Fitting a helical minibinder to ribosomal protein uL13

How do you bind a surface crowded with arginine and lysine? Their charged tips are comfortable in water, so a partner must repay whatever hydration it strips away, while also accommodating their greasy stems and the aromatic rings between them. That is the problem at this site on large ribosomal subunit protein uL13.

Target: MEVIDAKNTILGRMATEVAKKAMSGEEIAIINSEFAVISGKKEDIFKKYLERKQRGTPQHGPFFPSSPDQIVRRTIRGMLPYKTKKGKEAFRRIKTYVGIPEKYKNMECRKIGKQIDKLKCNFVFIHELSKFLNGKK

Starting minibinder, 74 residues: MNEEEKEEEREFLLLDAEMVLQDIYEYSNQMEYYYEQAIKNGDKEDIKQVIKAAEAIRDEIEDLKELLEEALKQ

Computed backbone of the complex, before any changes:
């Protein structure tokens, strides 16, 4: 099990690397999903995700995956060939969490991908996006 | 494994099934859109898009069944 700390990490870059590791057979846990970031202008990002959610039946539907851990997990699925057996197996090797689960508190964690300290453009934290999608009343 | 690990695995399987259900809704909306275009325009290409969406829904339903069957085993 490899534990990856998503705090201040750019989601797309991390998701690509996590997908590659999972395809090679690695078991991966992603912690602090709410503190991952999406680079770009806030209004553009919010509009994009809201359109996806509303297109899926804004009045109902069994679930709208807008919690931070599920936003991250769904993004990683988009980096996998999930229609293949190998892609489905890789996806099951990836677990995402809000905060740090008790079972991982004493485990060494790593950073992967690109961090916000090297970013010169706008960005949005996943918790801000999640709040917007759920706070749309 | 232990009971806690089995319960967590079942929870992830059900969350993955939720993603598949959302995909089914999205394909259903695509299918409705192309069906309306096919009636409006009489274009065979729109009919082909309806069929393609229906095939995607069928594939998603098989994925949903597999996830739910695996969740029952946990």
């Amino acid at each position: 099990m490899e534990v990856i700390d998503a705090k201040n990490t750019i989601l797309g870059r991390m998701a690509t690397e996590v997908a590659k590791k999972a395809m090679s057979g690695e078991e991966i846990a992603i912690i602090n999903s709410e503190f991952a970031v999406i680079s770009g202008k806030k209004e553009d990002i919010f509009k994009k995700y809201l359109e996806r959610k509303q297109r899926g039946t804004p009045q109902h539907g069994p679930f709208f995956p807008s919690s931070p851990d599920q936003i991250v997990r769904r993004t990683i699925r988009g980096m996998l060939p999930y229609k293949t057996k190998k892609g489905k197996e890789a996806f099951r090797r990836i677990k995402t969490y809000v905060g740090i689960p008790e079972k991982y508190k004493n485990m060494e964690c790593r950073k992967i991908g690109k961090q916000i300290d090297k970013l010169k453009c706008n960005f949005v934290f996943i918790h801000e996006l999640s709040k917007f999608l759920n706070g749309k009343k | 494994m232990n009971e806690e690990e089995k319960e967590e695995e079942r929870e992830f399987l059900l969350l993955d099934a939720e993603m598949v259900l959302q995909d089914i809704y999205e394909y259903s909306n695509q299918m409705e859109y192309y069906y309306e275009q096919a009636i409006k325009n009489g274009d065979k290409e729109d009919i082909k898009q309806v069929i393609k969406a229906a095939e995607a829904i069928r594939d998603e339903i098989e994925d949903l069944k597999e996830l739910l069957e695996e969740a029952l085993k946990q």

Every structure and binding outcome here is computed, and none is measured. Each step makes substitutions in the running best. Substituted positions always belong to the binder, and the partners they touch to the target.

Step 1 is D16N/E18R. In helix 1, D16 salt-bridges target R73 and rests against F91, while E18 leans on F63. The pair may render the binder far less potent than the start, and no reliable complex emerges. Removing acids beside a basic surface plausibly costs attraction.

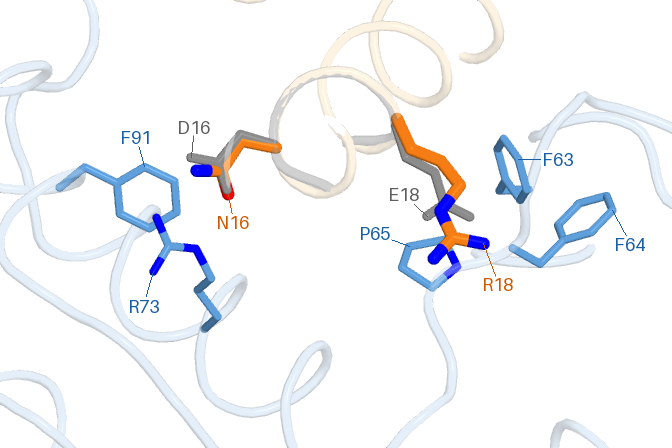
D16N/E18R laid onto the earlier pose near target F63, R73 and F91, with old side chains gray, new ones orange and target residues blue. Here and below, any dashes link polar atoms that lie close in one sampled model; the text follows the consensus of the predictions, so the two can differ.

Step 2 is E18K/M19F/E26I. E18 touches target F63, M19 lies against R73, R74, R77 and F91, and E26 grazes R52 and R74. The prediction is a better binder, and this becomes the running best. K18 hydrogen-bonds to Q70, F19 keeps methionine's partners, and I26 meets R55. A flat ring may suit those arginine stems, though no substitution is isolated.

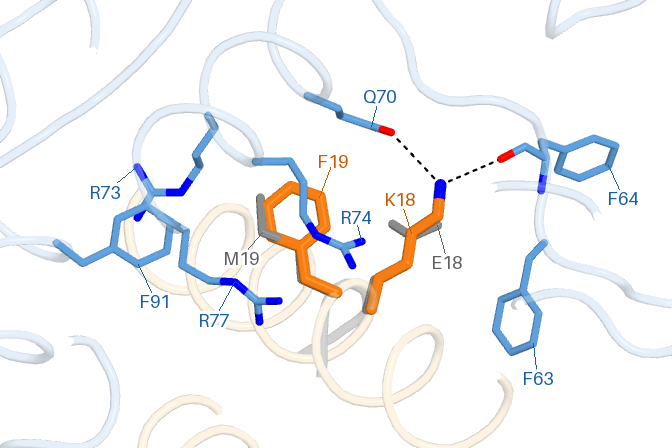
M19F and E18K near target F63, Q70, R73, R74, R77 and F91.

Step 3 is E9W/K18V/D63L. E9 pairs with target R92 and K95, K18 bonds to Q70, and D63 in helix 2 pairs with K83 and K88. As modelled, the binder becomes far less sticky, with no dependable placement. Trading so much polar bonding for hydrophobic bulk is the probable cost.

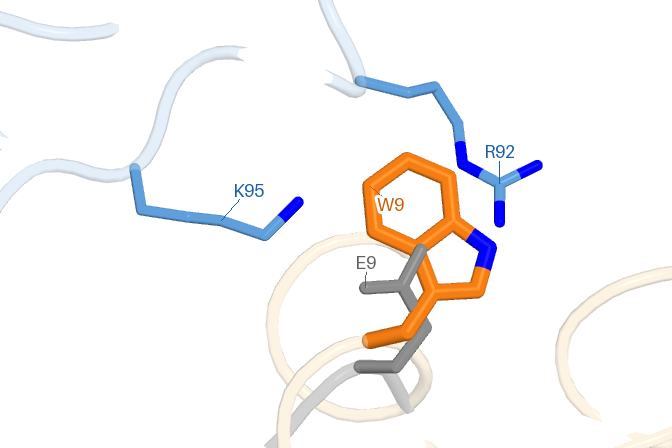
E9W laid onto the earlier pose beside target R92 and K95.

Step 4 is Q22E/D63V. Q22 hydrogen-bonds to target R74, and D63 bridges K83 and K88. These substitutions are predicted to render the binder more potent, and both carry forward. E22 salt-bridges R74 and touches F63, V63 rests on K83, and binder E66 takes over K88. Plausibly the new charge helps while the neighbouring acid covers for D63.

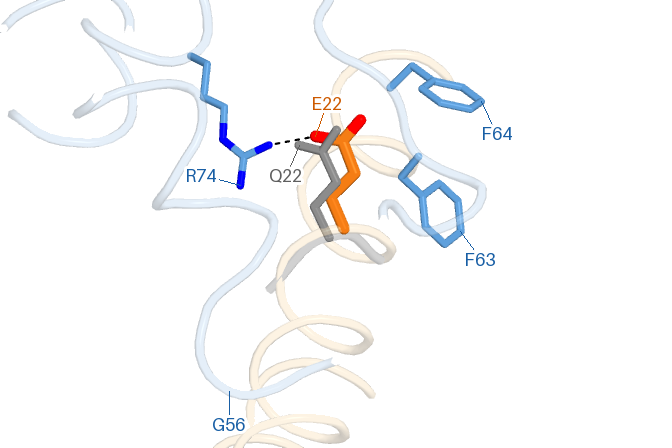
Q22E with target F63, F64 and R74.

Step 5 is E8L/L13I. E8 lies against target Y97, hydrogen-bonds to it and salt-bridges K103, while L13 touches R92. The computed result is a much poorer binder whose position is unresolved. Leucine cannot make glutamate's polar bonds, which may matter, as may isoleucine's different shape.

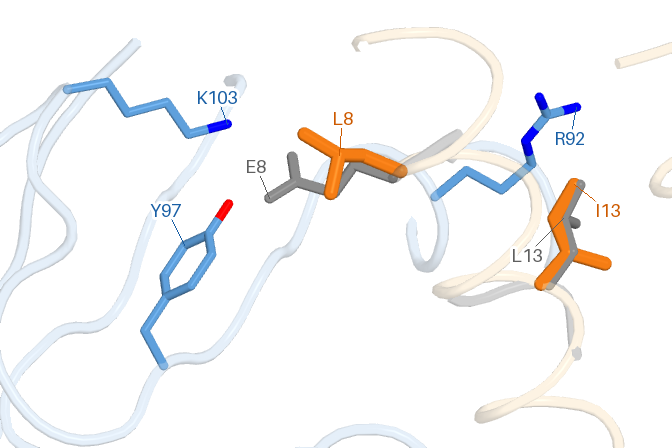
E8L/L13I laid onto the earlier pose near target R92, Y97 and K103.

Step 6 is D16N/V20S/V50A. D16 engages target R73 and F91, V20 skims R77, and V50 has no lasting target contact. The modelled binder is far less sticky. N16 keeps F91 but loses the R73 bridge, and both N16 and S20 hydrogen-bond to R77. Binder F12 and F19 gain packing, yet E8 releases Y97 and K103, suggesting that helix 1 shifts.

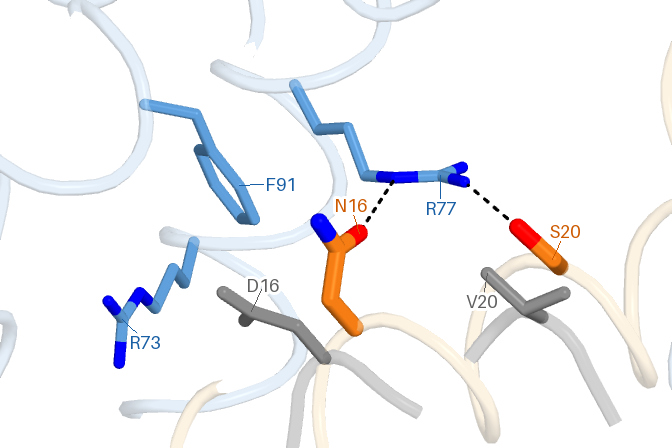
D16N and V20S with target R73, R77 and F91.

Step 7 is E8Y/Y25F. E8 holds target Y97 and K103, and Y25 now rests on loop residue P62. Predicted potency falls far below the running best, without a convincing bound arrangement. Tyrosine can hydrogen-bond but lacks glutamate's charge, which may be what this spot needs.

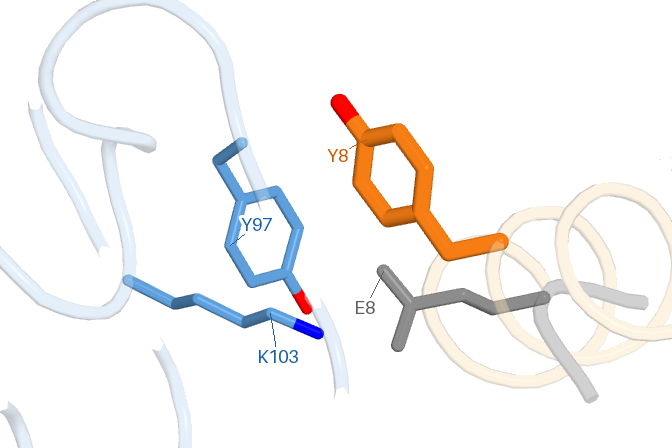
E8Y beside target Y97 and K103.

Step 8 is E9K/E11H/F19L. E9 bridges target R92 and K95, E11 has no regular partner, and F19 covers Q70, R73 and R74. This is expected to be a much poorer binder, and its docking is uncertain. Lysine probably repels E9's former partners, and leucine offers less surface than the ring.

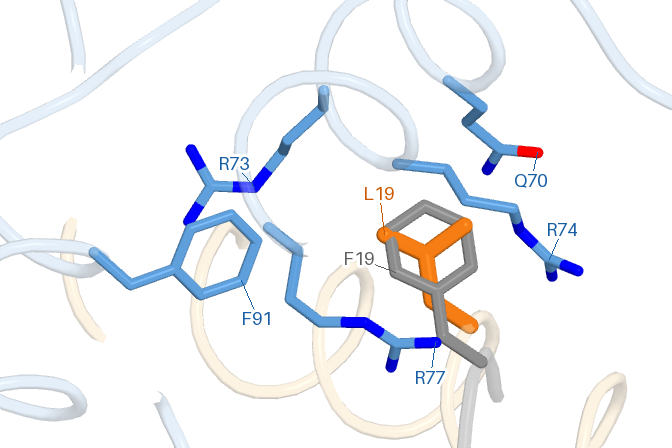
F19L among target Q70, R73, R74, R77 and F91.

Step 9 is K18E/E70A. K18 bonds to target Q70, while binder E70 lies along R92 and salt-bridges it. In the model, the pair leaves the binder far less sticky. E18 only brushes P62, F63 and P65, A70 hardly reaches R92, and binder L15 loses R73. Either lost polar bond could be responsible.

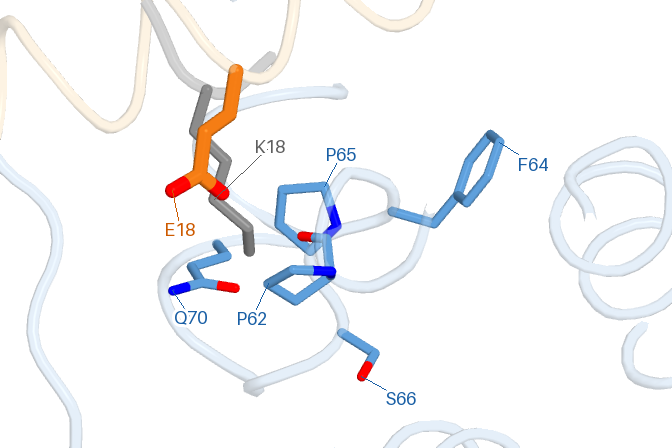
K18E near target P62, P65 and Q70.

Step 10 is E8R/L21I. E8 engages target Y97 and K103, and L21 sits against F63. The substitutions are predicted to render the binder much less potent, and no trustworthy complex results. Arginine facing K103 would be repulsive, consistent with position 8 needing an acid.

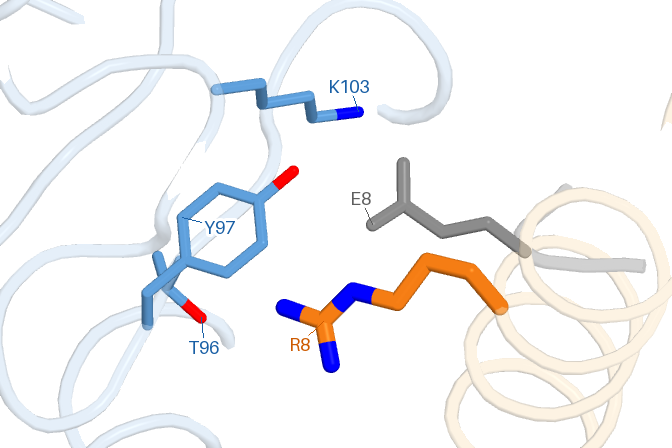
E8R with target T96, Y97 and K103.

Step 11 is E9L/V63E. E9 pairs with target R92 and K95, and V63 touches K83. The prediction is a far poorer binder. L9 finds no stable partner and binder E70 loses its packing against R92, although E63 hydrogen-bonds to Y82 and bridges K88. Those gains apparently cannot replace what is lost.

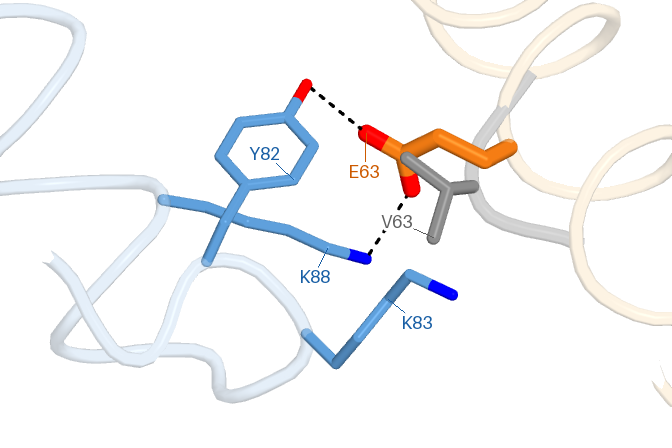
V63E beside target Y82, K83 and K88.

Step 12 is N2S/F12N/L15I. Loop residue N2 has no steady partner, F12 nestles against target R73, K95 and Y97, and L15 touches Q70 and R73. The binder is computed to be much less sticky, with no clear binding mode. Swapping a broad ring for a small amide is a likely contributor.

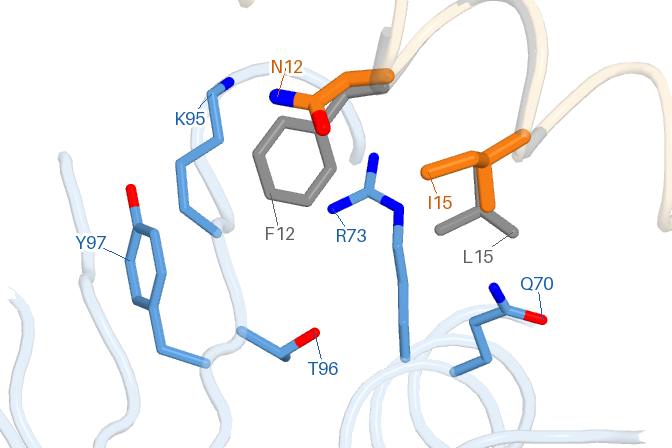
F12N and L15I near target Q70, R73, K95 and Y97.

Step 13 is L21M/Y25Q, at residues touching target F63 and P62 respectively. Predicted potency is about equal, so the running best stays. M21 reaches F63 and F64, Q25 meets G56, and binder E60 picks up K83. This loop-facing edge seems to allow alternative packing.

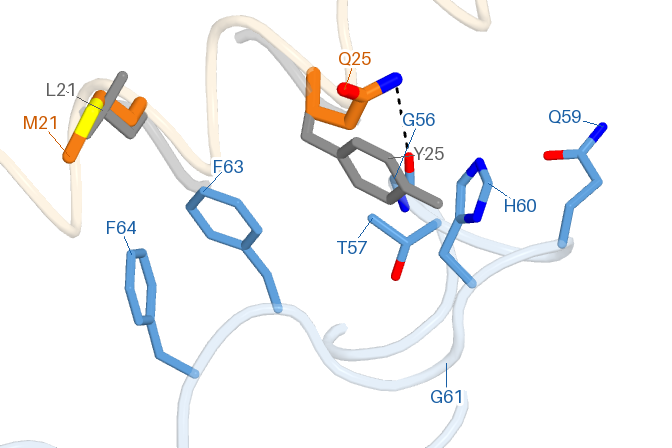
Y25Q and L21M with target G56, F63 and F64.

Step 14 is V20S/E70D. V20 grazes target R77, and E70 lies against and bridges R92. The expected result is a better binder, and both substitutions are kept. S20 hydrogen-bonds to R77, and D70 bridges K88 as well as R92. Binder D59 also meets K83, while E60 bridges R77 and touches Y82, so fuller engagement of helix 2 may explain the gain.

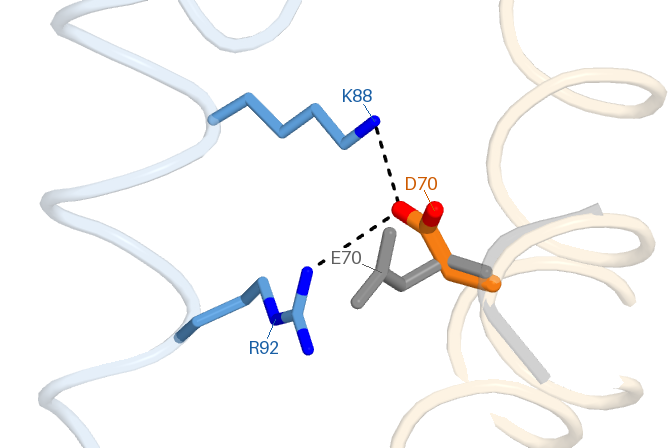
E70D with target K88 and R92.

Step 15 is D16N/Y25F. D16 holds target R73 and F91, and Y25 now leans on F63. The modelled binder is far less sticky and cannot be placed reliably. Losing the R73 bridge is again a suspect, though the missing tyrosine hydroxyl could contribute.

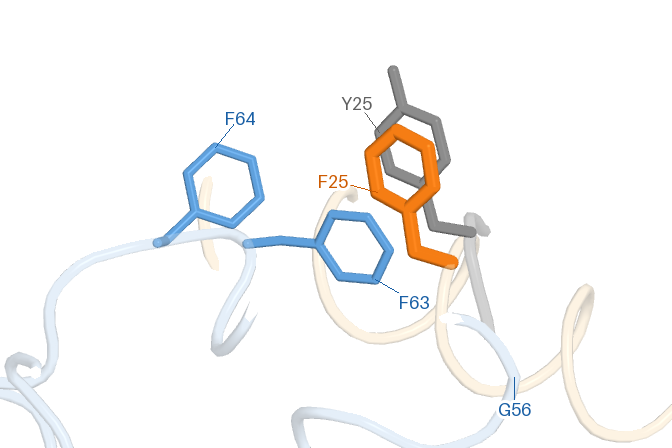
Y25F near target G56, F63 and F64.

Step 16 is Q30D/D46H, at positions without consistent target contact. The pair is predicted to leave the binder about equally potent, and is not carried forward. D30 salt-bridges R55, binder I26 gains G56, and H46 stays unengaged. A peripheral bridge may only just repay its desolvation.

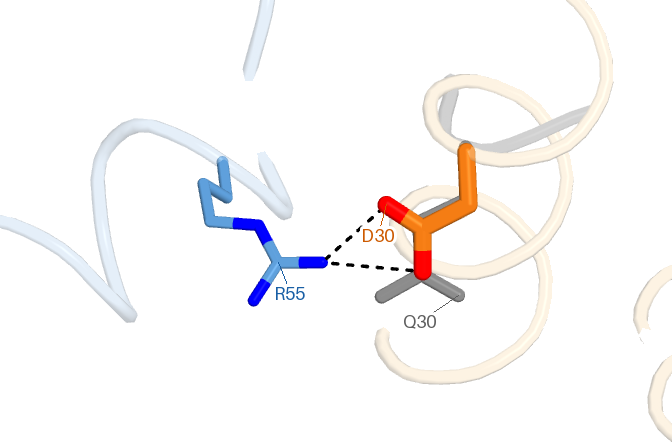
Q30D beside target R55.

Step 17 is F12L/D23E. F12 contacts target R73, K95 and Y97, and D23 bridges R74 and R77. The computed outcome is a much poorer binder. L12 misses Y97 and E23 misses R77. Binder E8 also loses Y97 and E9 loses K95, though E22 gains packing against R74. Side-chain shape and reach seem to matter even when charge is conserved.

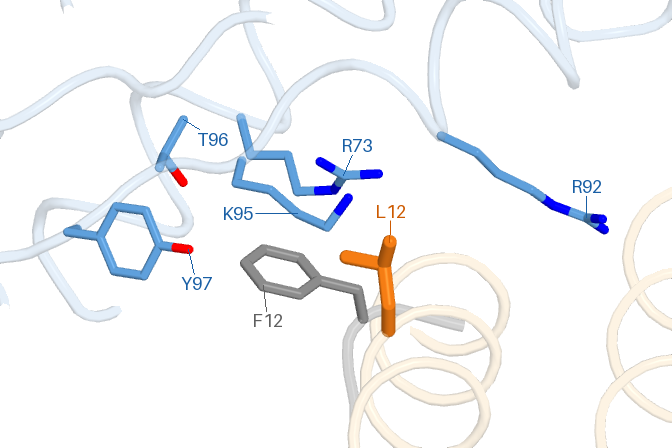
F12L among target R73, R92, K95 and Y97.

Step 18 is D16E/E66H. D16 engages target R73 and F91, and E66 bridges K88. In the prediction, the binder becomes far less sticky and has no well-defined position. The longer acid may fit poorly, or mostly neutral histidine may fail to hold K88.

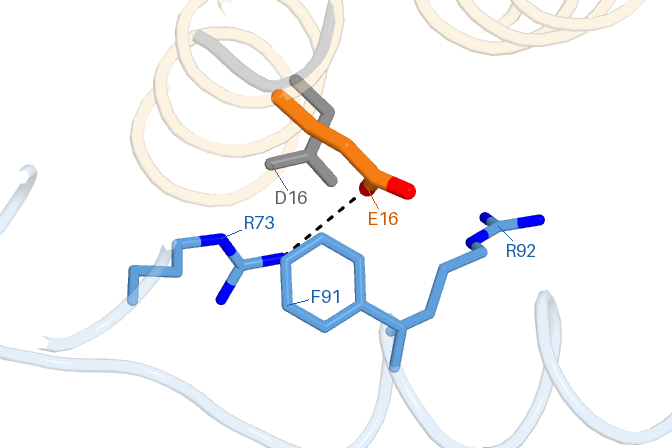
D16E near target R73, F91 and R92.

The overall best comes from step 14. It carries E18K/M19F/V20S/Q22E/E26I/D63V/E70D and is predicted to bind far better than the start, with a confidently modelled interface.

Its sequence: MNEEEKEEEREFLLLDAKFSLEDIYIYSNQMEYYYEQAIKNGDKEDIKQVIKAAEAIRDEIEVLKELLEDALKQ

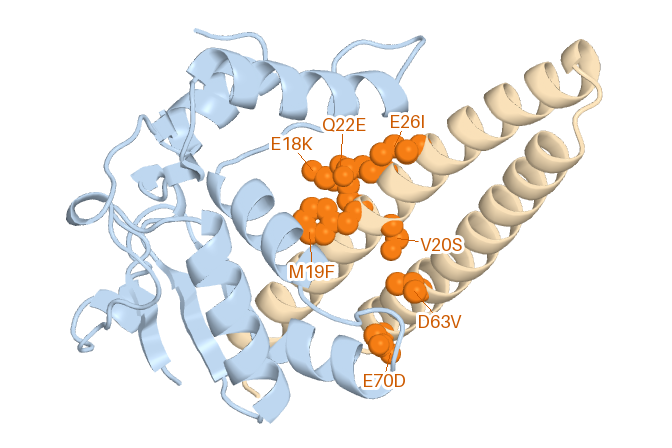
The whole final complex, with the target pale blue, the binder pale orange and side chains that differ from the start as orange spheres.

The predictions favor well-placed acids around a hydrophobic strip. On binder helix 1, that means E8 for target Y97 and K103, E9 for R92 and K95, D16 for R73, E22 for R74, and D23 for R74 and R77. Aromatic F12 and F19, flanked by L13 and L15, cover the target's basic side chains, while K18 and S20 supply hydrogen bonds. On helix 2, they favor acids at 60, 66 and 70, with a compact valine at 63 against target Y82 and K83.

They disfavor designs that remove the acids at 8, 9 or 16, shrink the rings at 12 or 19, or lengthen the aspartates at 16 or 23. Binder positions 21, 25, 30 and 46 tolerate at least some changes. Because substitutions always come in groups here, each single-position preference remains an inference.